Researcher: The binder covers a surface of helices, strands and loops on a Nevskiaceae phospholipid transport system substrate-binding protein, where hydrophobic patches lie among charged side chains.

The target is MLGLKTISRYALTALALLGFALAAQAAPSPDEVVKSTSSALQADIRQNIKKYQADKSAFYAMVNDRGSSAFDTAYITKVILGTHLKEASPEQLKQFEVAFKDMLIHNYADTLLQYYDSVDIEVKPARPEADGKRASVDAVIARKDGKPPIPLTFSMRNSDGNWKVWDIKAENISIVLNFRTQMDAEIKASNLASVIERLQSGKLDVKNEAAAAGSK

The starting binder, a three-helix minibinder, is MDYSGLSEDLRRDLEDLDRERAELESGSASPRTRRIARLLYNFFYSQQFDGNPPDNPFETLVKILEE

Modeller: Every structure and outcome here is a model's prediction, plausible but untested by experiment. Each candidate is compared with the parent, the best design so far.

Researcher: What's the binding outcome of D13->I with F44->Y?

Modeller: A large predicted reduction. In the parent, D13 on helix 1 bonds to target Y75 and R134, while F44 on helix 2 nestles against target Y108, I175 and F179. Isoleucine cannot make those polar bonds, and tyrosine brings a hydroxyl to a greasy patch. Either could matter, but no reliable pose emerges.

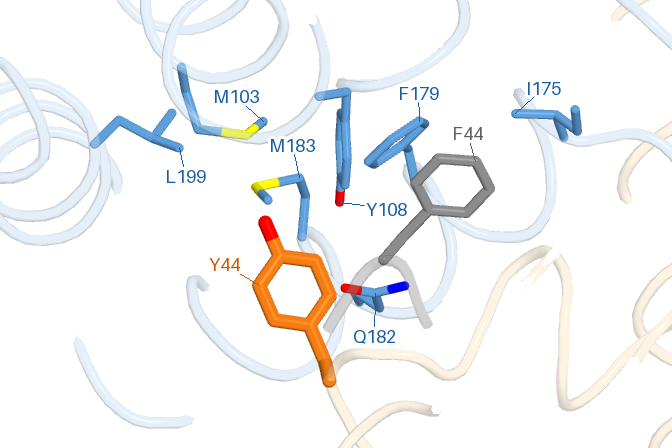
F44->Y is overlaid on the parent's pose near target Y108, I175 and F179, with the old side chain gray, the new orange and target residues blue. Each close-up shows one of several predicted models, with close polar atoms joined by dashes; the text goes by what most predictions agree on, which may be fewer bonds.

Researcher: Does the candidate with D2->E, D9->I, L14->S and E20->P hold on more tightly?

Modeller: Seemingly not; its predicted grip loosens greatly, and its placement is uncertain. The parent's D2 pairs with target K86, D9 rests against R134, L14 against V79, and E20 bonds to the S174 backbone. Serine removes hydrophobic bulk and proline may disrupt helix 1, though neither is tested alone.

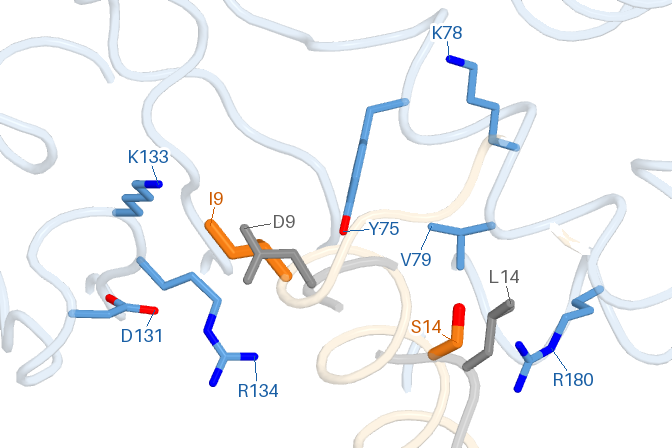
D9->I and L14->S are shown with target Y75, V79 and R134.

Researcher: Imagine only Y41->H differs from the parent. How would affinity compare?

Modeller: Comparable, by prediction. Histidine keeps this helix 2 position's backbone hydrogen bonds with target N178 and Q182 and still lies against Q182, so a smaller polar ring apparently suffices.

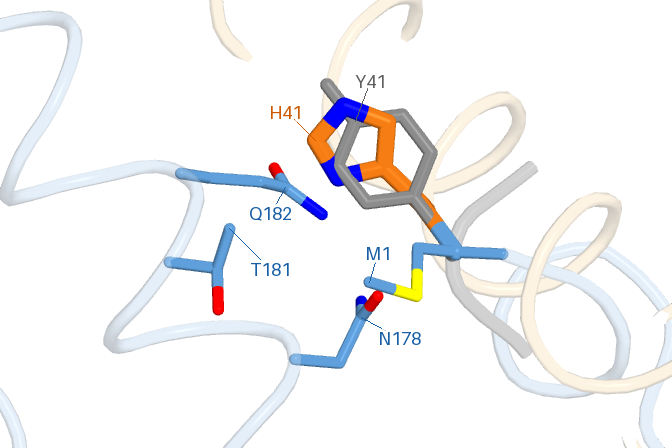
Y41->H is shown with target N178, T181 and Q182.

Researcher: Do S4->Q, R12->T, F44->I and Q47->N undermine what the parent does well?

Modeller: Yes, predicted binding weakens. Q4 gains a backbone bond with target K86, but T12 gives up the salt bridge to E129. I44 retains F179 while leaving Y108 and I175, and the shorter N47 loses N107 and Y108. The cost may be shared.

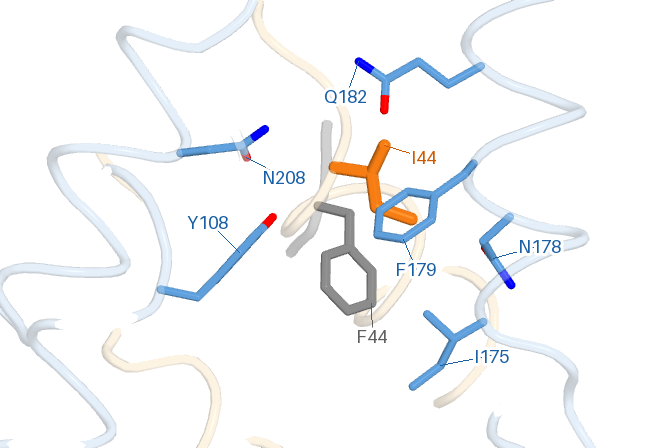
F44->I is shown with target Y108, I175 and F179.

Researcher: Does F49->V reduce the binder's hold?

Modeller: No, the predicted hold is about the same. F49, late in helix 2, touches target M183, E186 and R198, whereas valine makes no lasting contact. That packing appears dispensable.

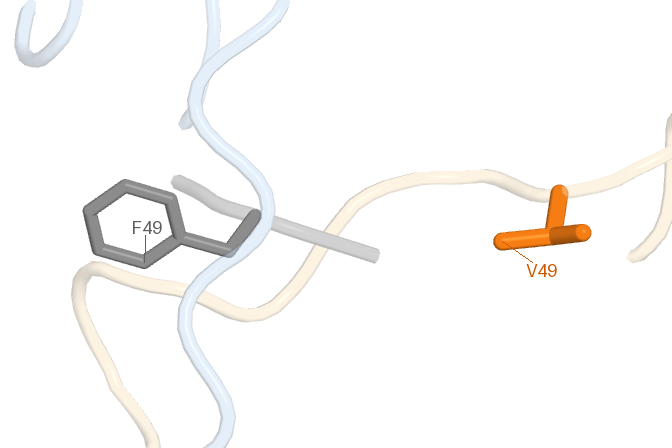
F49->V is shown with the old binder overlaid on the new pose and no target residue near enough to draw.

Researcher: Are D9->M, D13->R, Y45->D and F58->A tolerated without loss of affinity?

Modeller: No, predicted affinity falls sharply, leaving no dependable pose. R13 puts a positive charge where aspartate paired with target R134, which D9 also touched. D45 puts an acid where tyrosine bonded to target E186, and A58 removes a ring from I141 and I150. Charge repulsion is a plausible contributor.

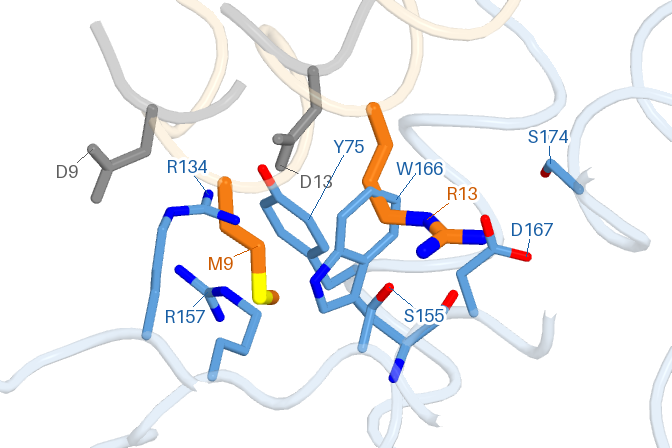
D13->R and D9->M are overlaid on the parent's pose near target Y75, R134 and W166.

Researcher: What comes of L17->F, I36->E, Y41->T and F44->I?

Modeller: A reduction in predicted binding. F17 reaches beyond target L177 to V79, W166 and V176, and T41 bonds to N178. However, E36 trades packing on target E171 and I173 for a like charge beside E171, and I44 leaves Y108 and I175. These changes may outweigh the gains.

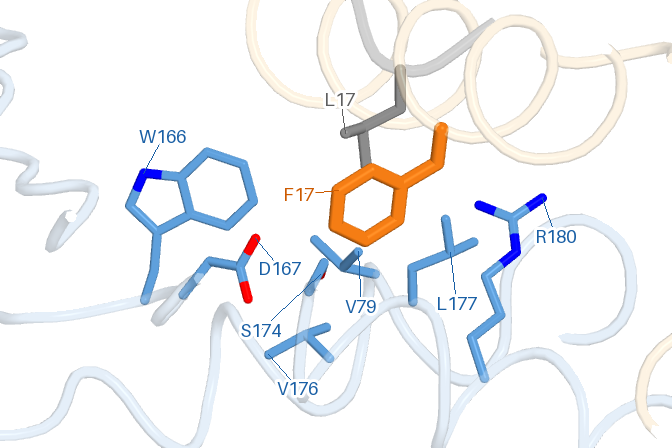
L17->F is shown with target V79, W166, V176 and L177.

Researcher: Does E20->F give a tighter hold?

Modeller: Seemingly not; the modelled grip loosens. Glutamate on helix 1 bonds to the backbone of target S174 and lies against L177. Phenylalanine cannot make that bond and settles against N172 and I173 instead. The binder's Y3 also loses its bond to target R180. This spot seems to prefer a polar partner.

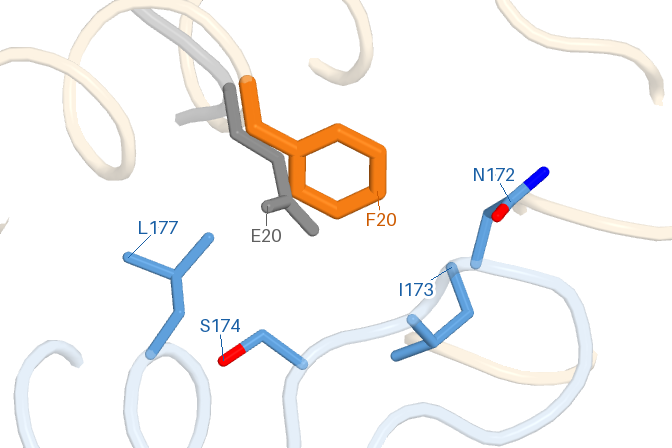
E20->F is shown with target N172, I173, S174 and L177.

Researcher: With only I36->T, how would affinity compare?

Modeller: Higher than the parent's, by prediction, so this becomes the parent. Threonine on helix 2 still touches target E171 and I173, while binder Y41 gains T181 and binder L65 gains A170. A smaller, uncharged polar side chain may let the helices settle better against this loop.

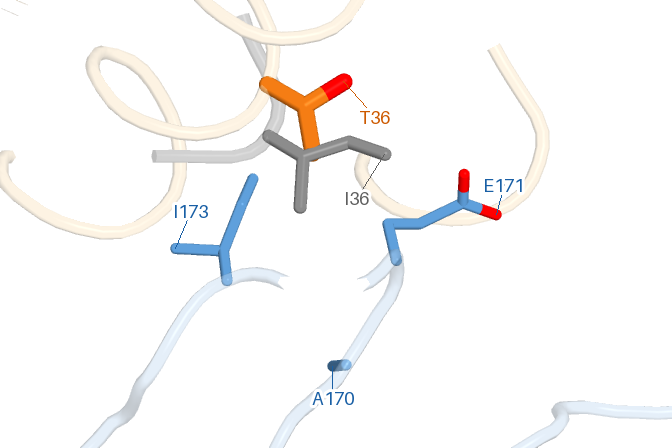
I36->T is shown with target A170, E171 and I173.

Researcher: Do F44->Y, Y45->F, E59->D and E66->Q undermine the parent?

Modeller: Yes, binding is predicted to suffer. The pose shifts, and Y44 leaves target F179 while F45 takes it up. On helix 3, Q66 loses the salt bridge to target R143; D59 pairs with R143 and K147 but sits near the acidic D145. No single cause stands out.

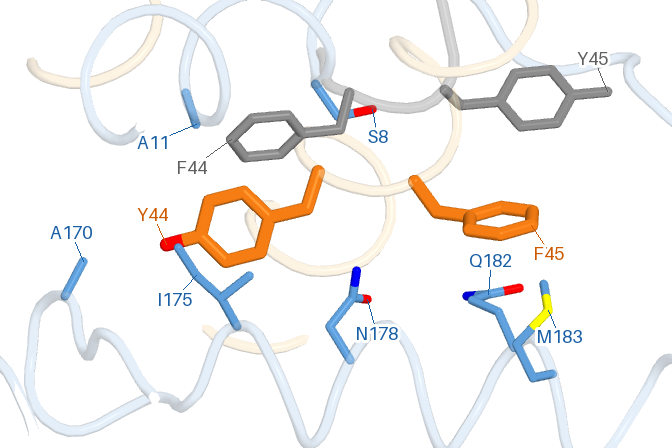
F44->Y and Y45->F are shown with target I175, N178, Q182 and M183.

Researcher: Do D9->E and Y45->R reduce the hold?

Modeller: No, the predicted hold becomes firmer, and both carry forward. D9 sat near the like-charged target D131, whereas the longer glutamate reaches R134 and R157. R45 exchanges packing on target Q182 for a salt bridge with E186. Both complement the target's charges, though their contributions cannot be separated.

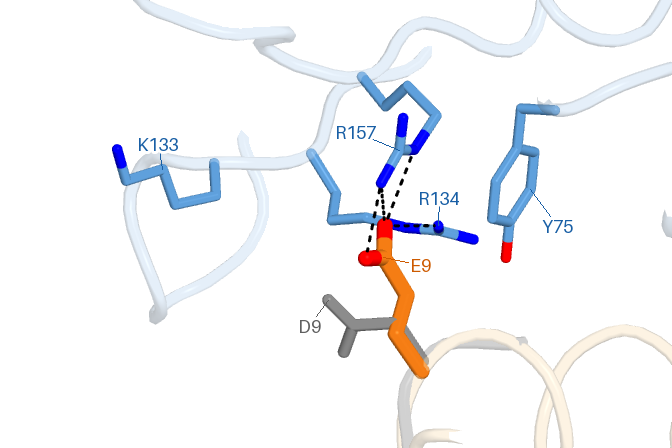
D9->E is shown with target Y75, R134 and R157.

Researcher: Are L14->Y and Q47->T tolerated?

Modeller: Yes, with predicted affinity essentially unchanged, so the parent stays. Y14 keeps target V79 and adds bonds to the K78 and G82 backbone. T47 keeps its backbone bond with target N107 and now hydrogen-bonds to Y108. Losses at target T83, L85 and D184 may offset this.

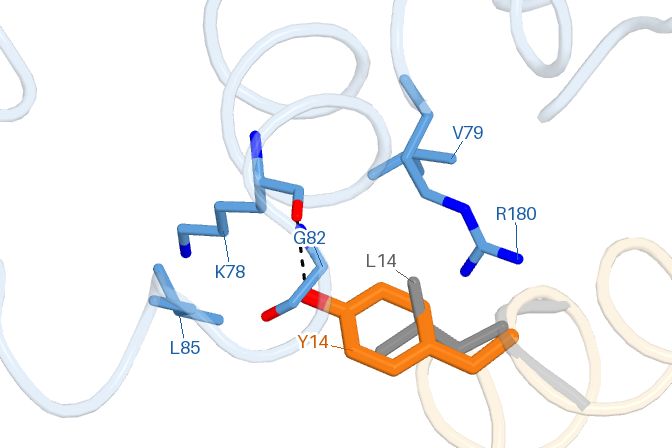
L14->Y is shown with target K78, V79 and G82.

Researcher: What's the outcome of M1->P, Q47->T, N52->T and N56->D?

Modeller: A predicted improvement, giving a new parent. T47 both hydrogen-bonds to target Y108 and packs against it, where glutamine only packed. P1 merely grazes target T83, which methionine rested on; position 52 stays off the interface, and D56 preserves the bond to Y115. T47 is a plausible contributor, but isn't isolated.

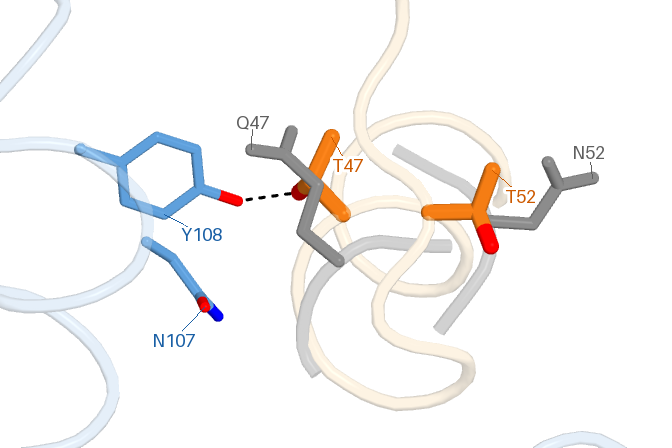
Q47->T and N52->T are shown with target N107 and Y108.

Researcher: Does the candidate with Y3->L, E25->Q, Y41->H and F44->W grip more tightly?

Modeller: Seemingly not; it is predicted to be far looser. L3 loses the bond to target R180, H41 loses N178, T181 and Q182, and W44 retains only F179. Position 25 makes no steady contact either way. Histidine alone was tolerated earlier, so the bulky tryptophan or the missing Y3 bond seems more suspect.

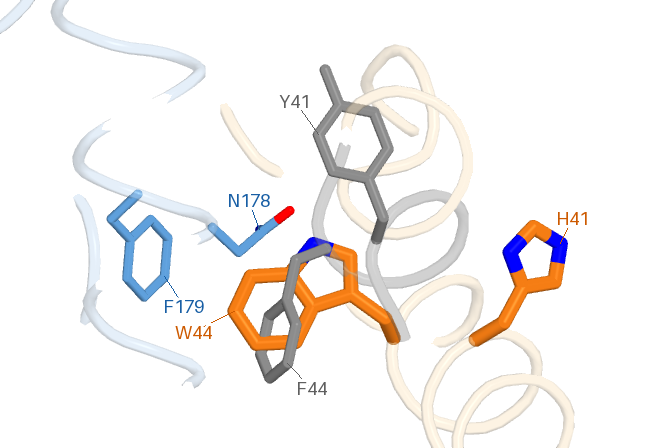
F44->W and Y41->H are shown near target N178 and F179, with the old binder overlaid on the new pose.

Researcher: Imagine L14->Y alone. How would affinity compare?

Modeller: Roughly unchanged in the prediction. Tyrosine again bonds to the backbone of target K78 and G82, but binder Y3 and L6 lose their packing on T83 and L85. The larger ring seems to trade one set of contacts for another.

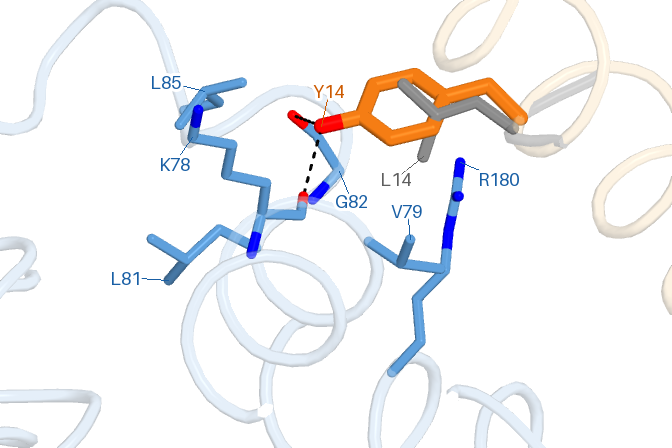
L14->Y is shown with target K78, G82, L85 and R180.

Researcher: Does L6->F with L14->Y undermine the parent?

Modeller: No, it is expected to keep pace, without replacing it. F6, in the opening loop, keeps target L85 and adds K86, and Y14 makes the same backbone bonds. Binder Y3 and R21 lose their bonds to target R180 and D184, perhaps cancelling the gain.

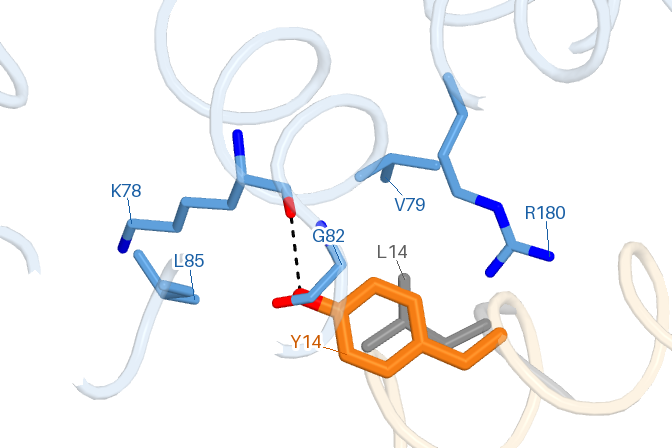
L14->Y is shown with target K78, V79, G82 and L85.

Researcher: Do S4->Y, E9->Q, Y41->Q and F44->N reduce the hold?

Modeller: Yes, the predicted hold is greatly reduced. Y4 keeps only a backbone bond with target K86, and neutral Q9 forfeits the salt bridges to R134 and R157. Q41 only brushes target N178, while small, polar N44 leaves Y108 and I175. Charge pairing and hydrophobic packing erode together.

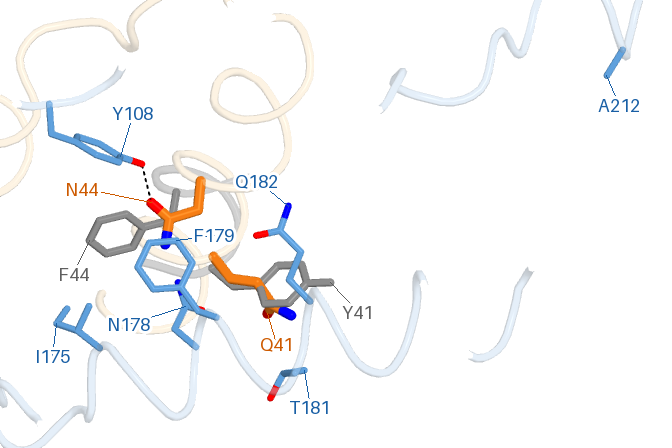
F44->N and Y41->Q are shown with target Y108, I175, N178 and F179.

Researcher: Which design is best overall?

Modeller: The one carrying M1->P, D9->E, I36->T, Y45->R, Q47->T, N52->T and N56->D. It is predicted to bind far better than the start, with a confidently modelled interface.

Its sequence is PDYSGLSEELRRDLEDLDRERAELESGSASPRTRRTARLLYNFFRSTQFDGTPPDDPFETLVKILEE

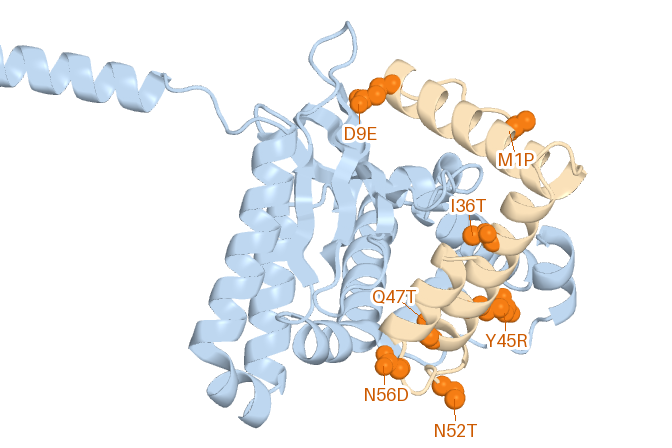
The final complex shows the target in pale blue, the binder in pale orange and changed side chains as orange spheres.

Researcher: What does this target want from a binder?

Modeller: On helix 1, the predictions favor acids at 9 and 13 facing target R134, and glutamate at 20 for the S174 backbone. On helix 2, they favor threonine at 36 beside target E171 and I173, arginine at 45 opposite E186, and threonine at 47 against Y108. They also favor phenylalanine at 44, on target Y108, I175 and F179: every candidate replacing it fares worse, though always with other edits.

Binder positions 14, 41 and 49 allow some variation, but extra contacts from tyrosine at 14 bring no predicted gain. The predictions argue against phenylalanine at 20 and, less directly, against removing the acids near target R134 or placing acids beside target E171 and E186.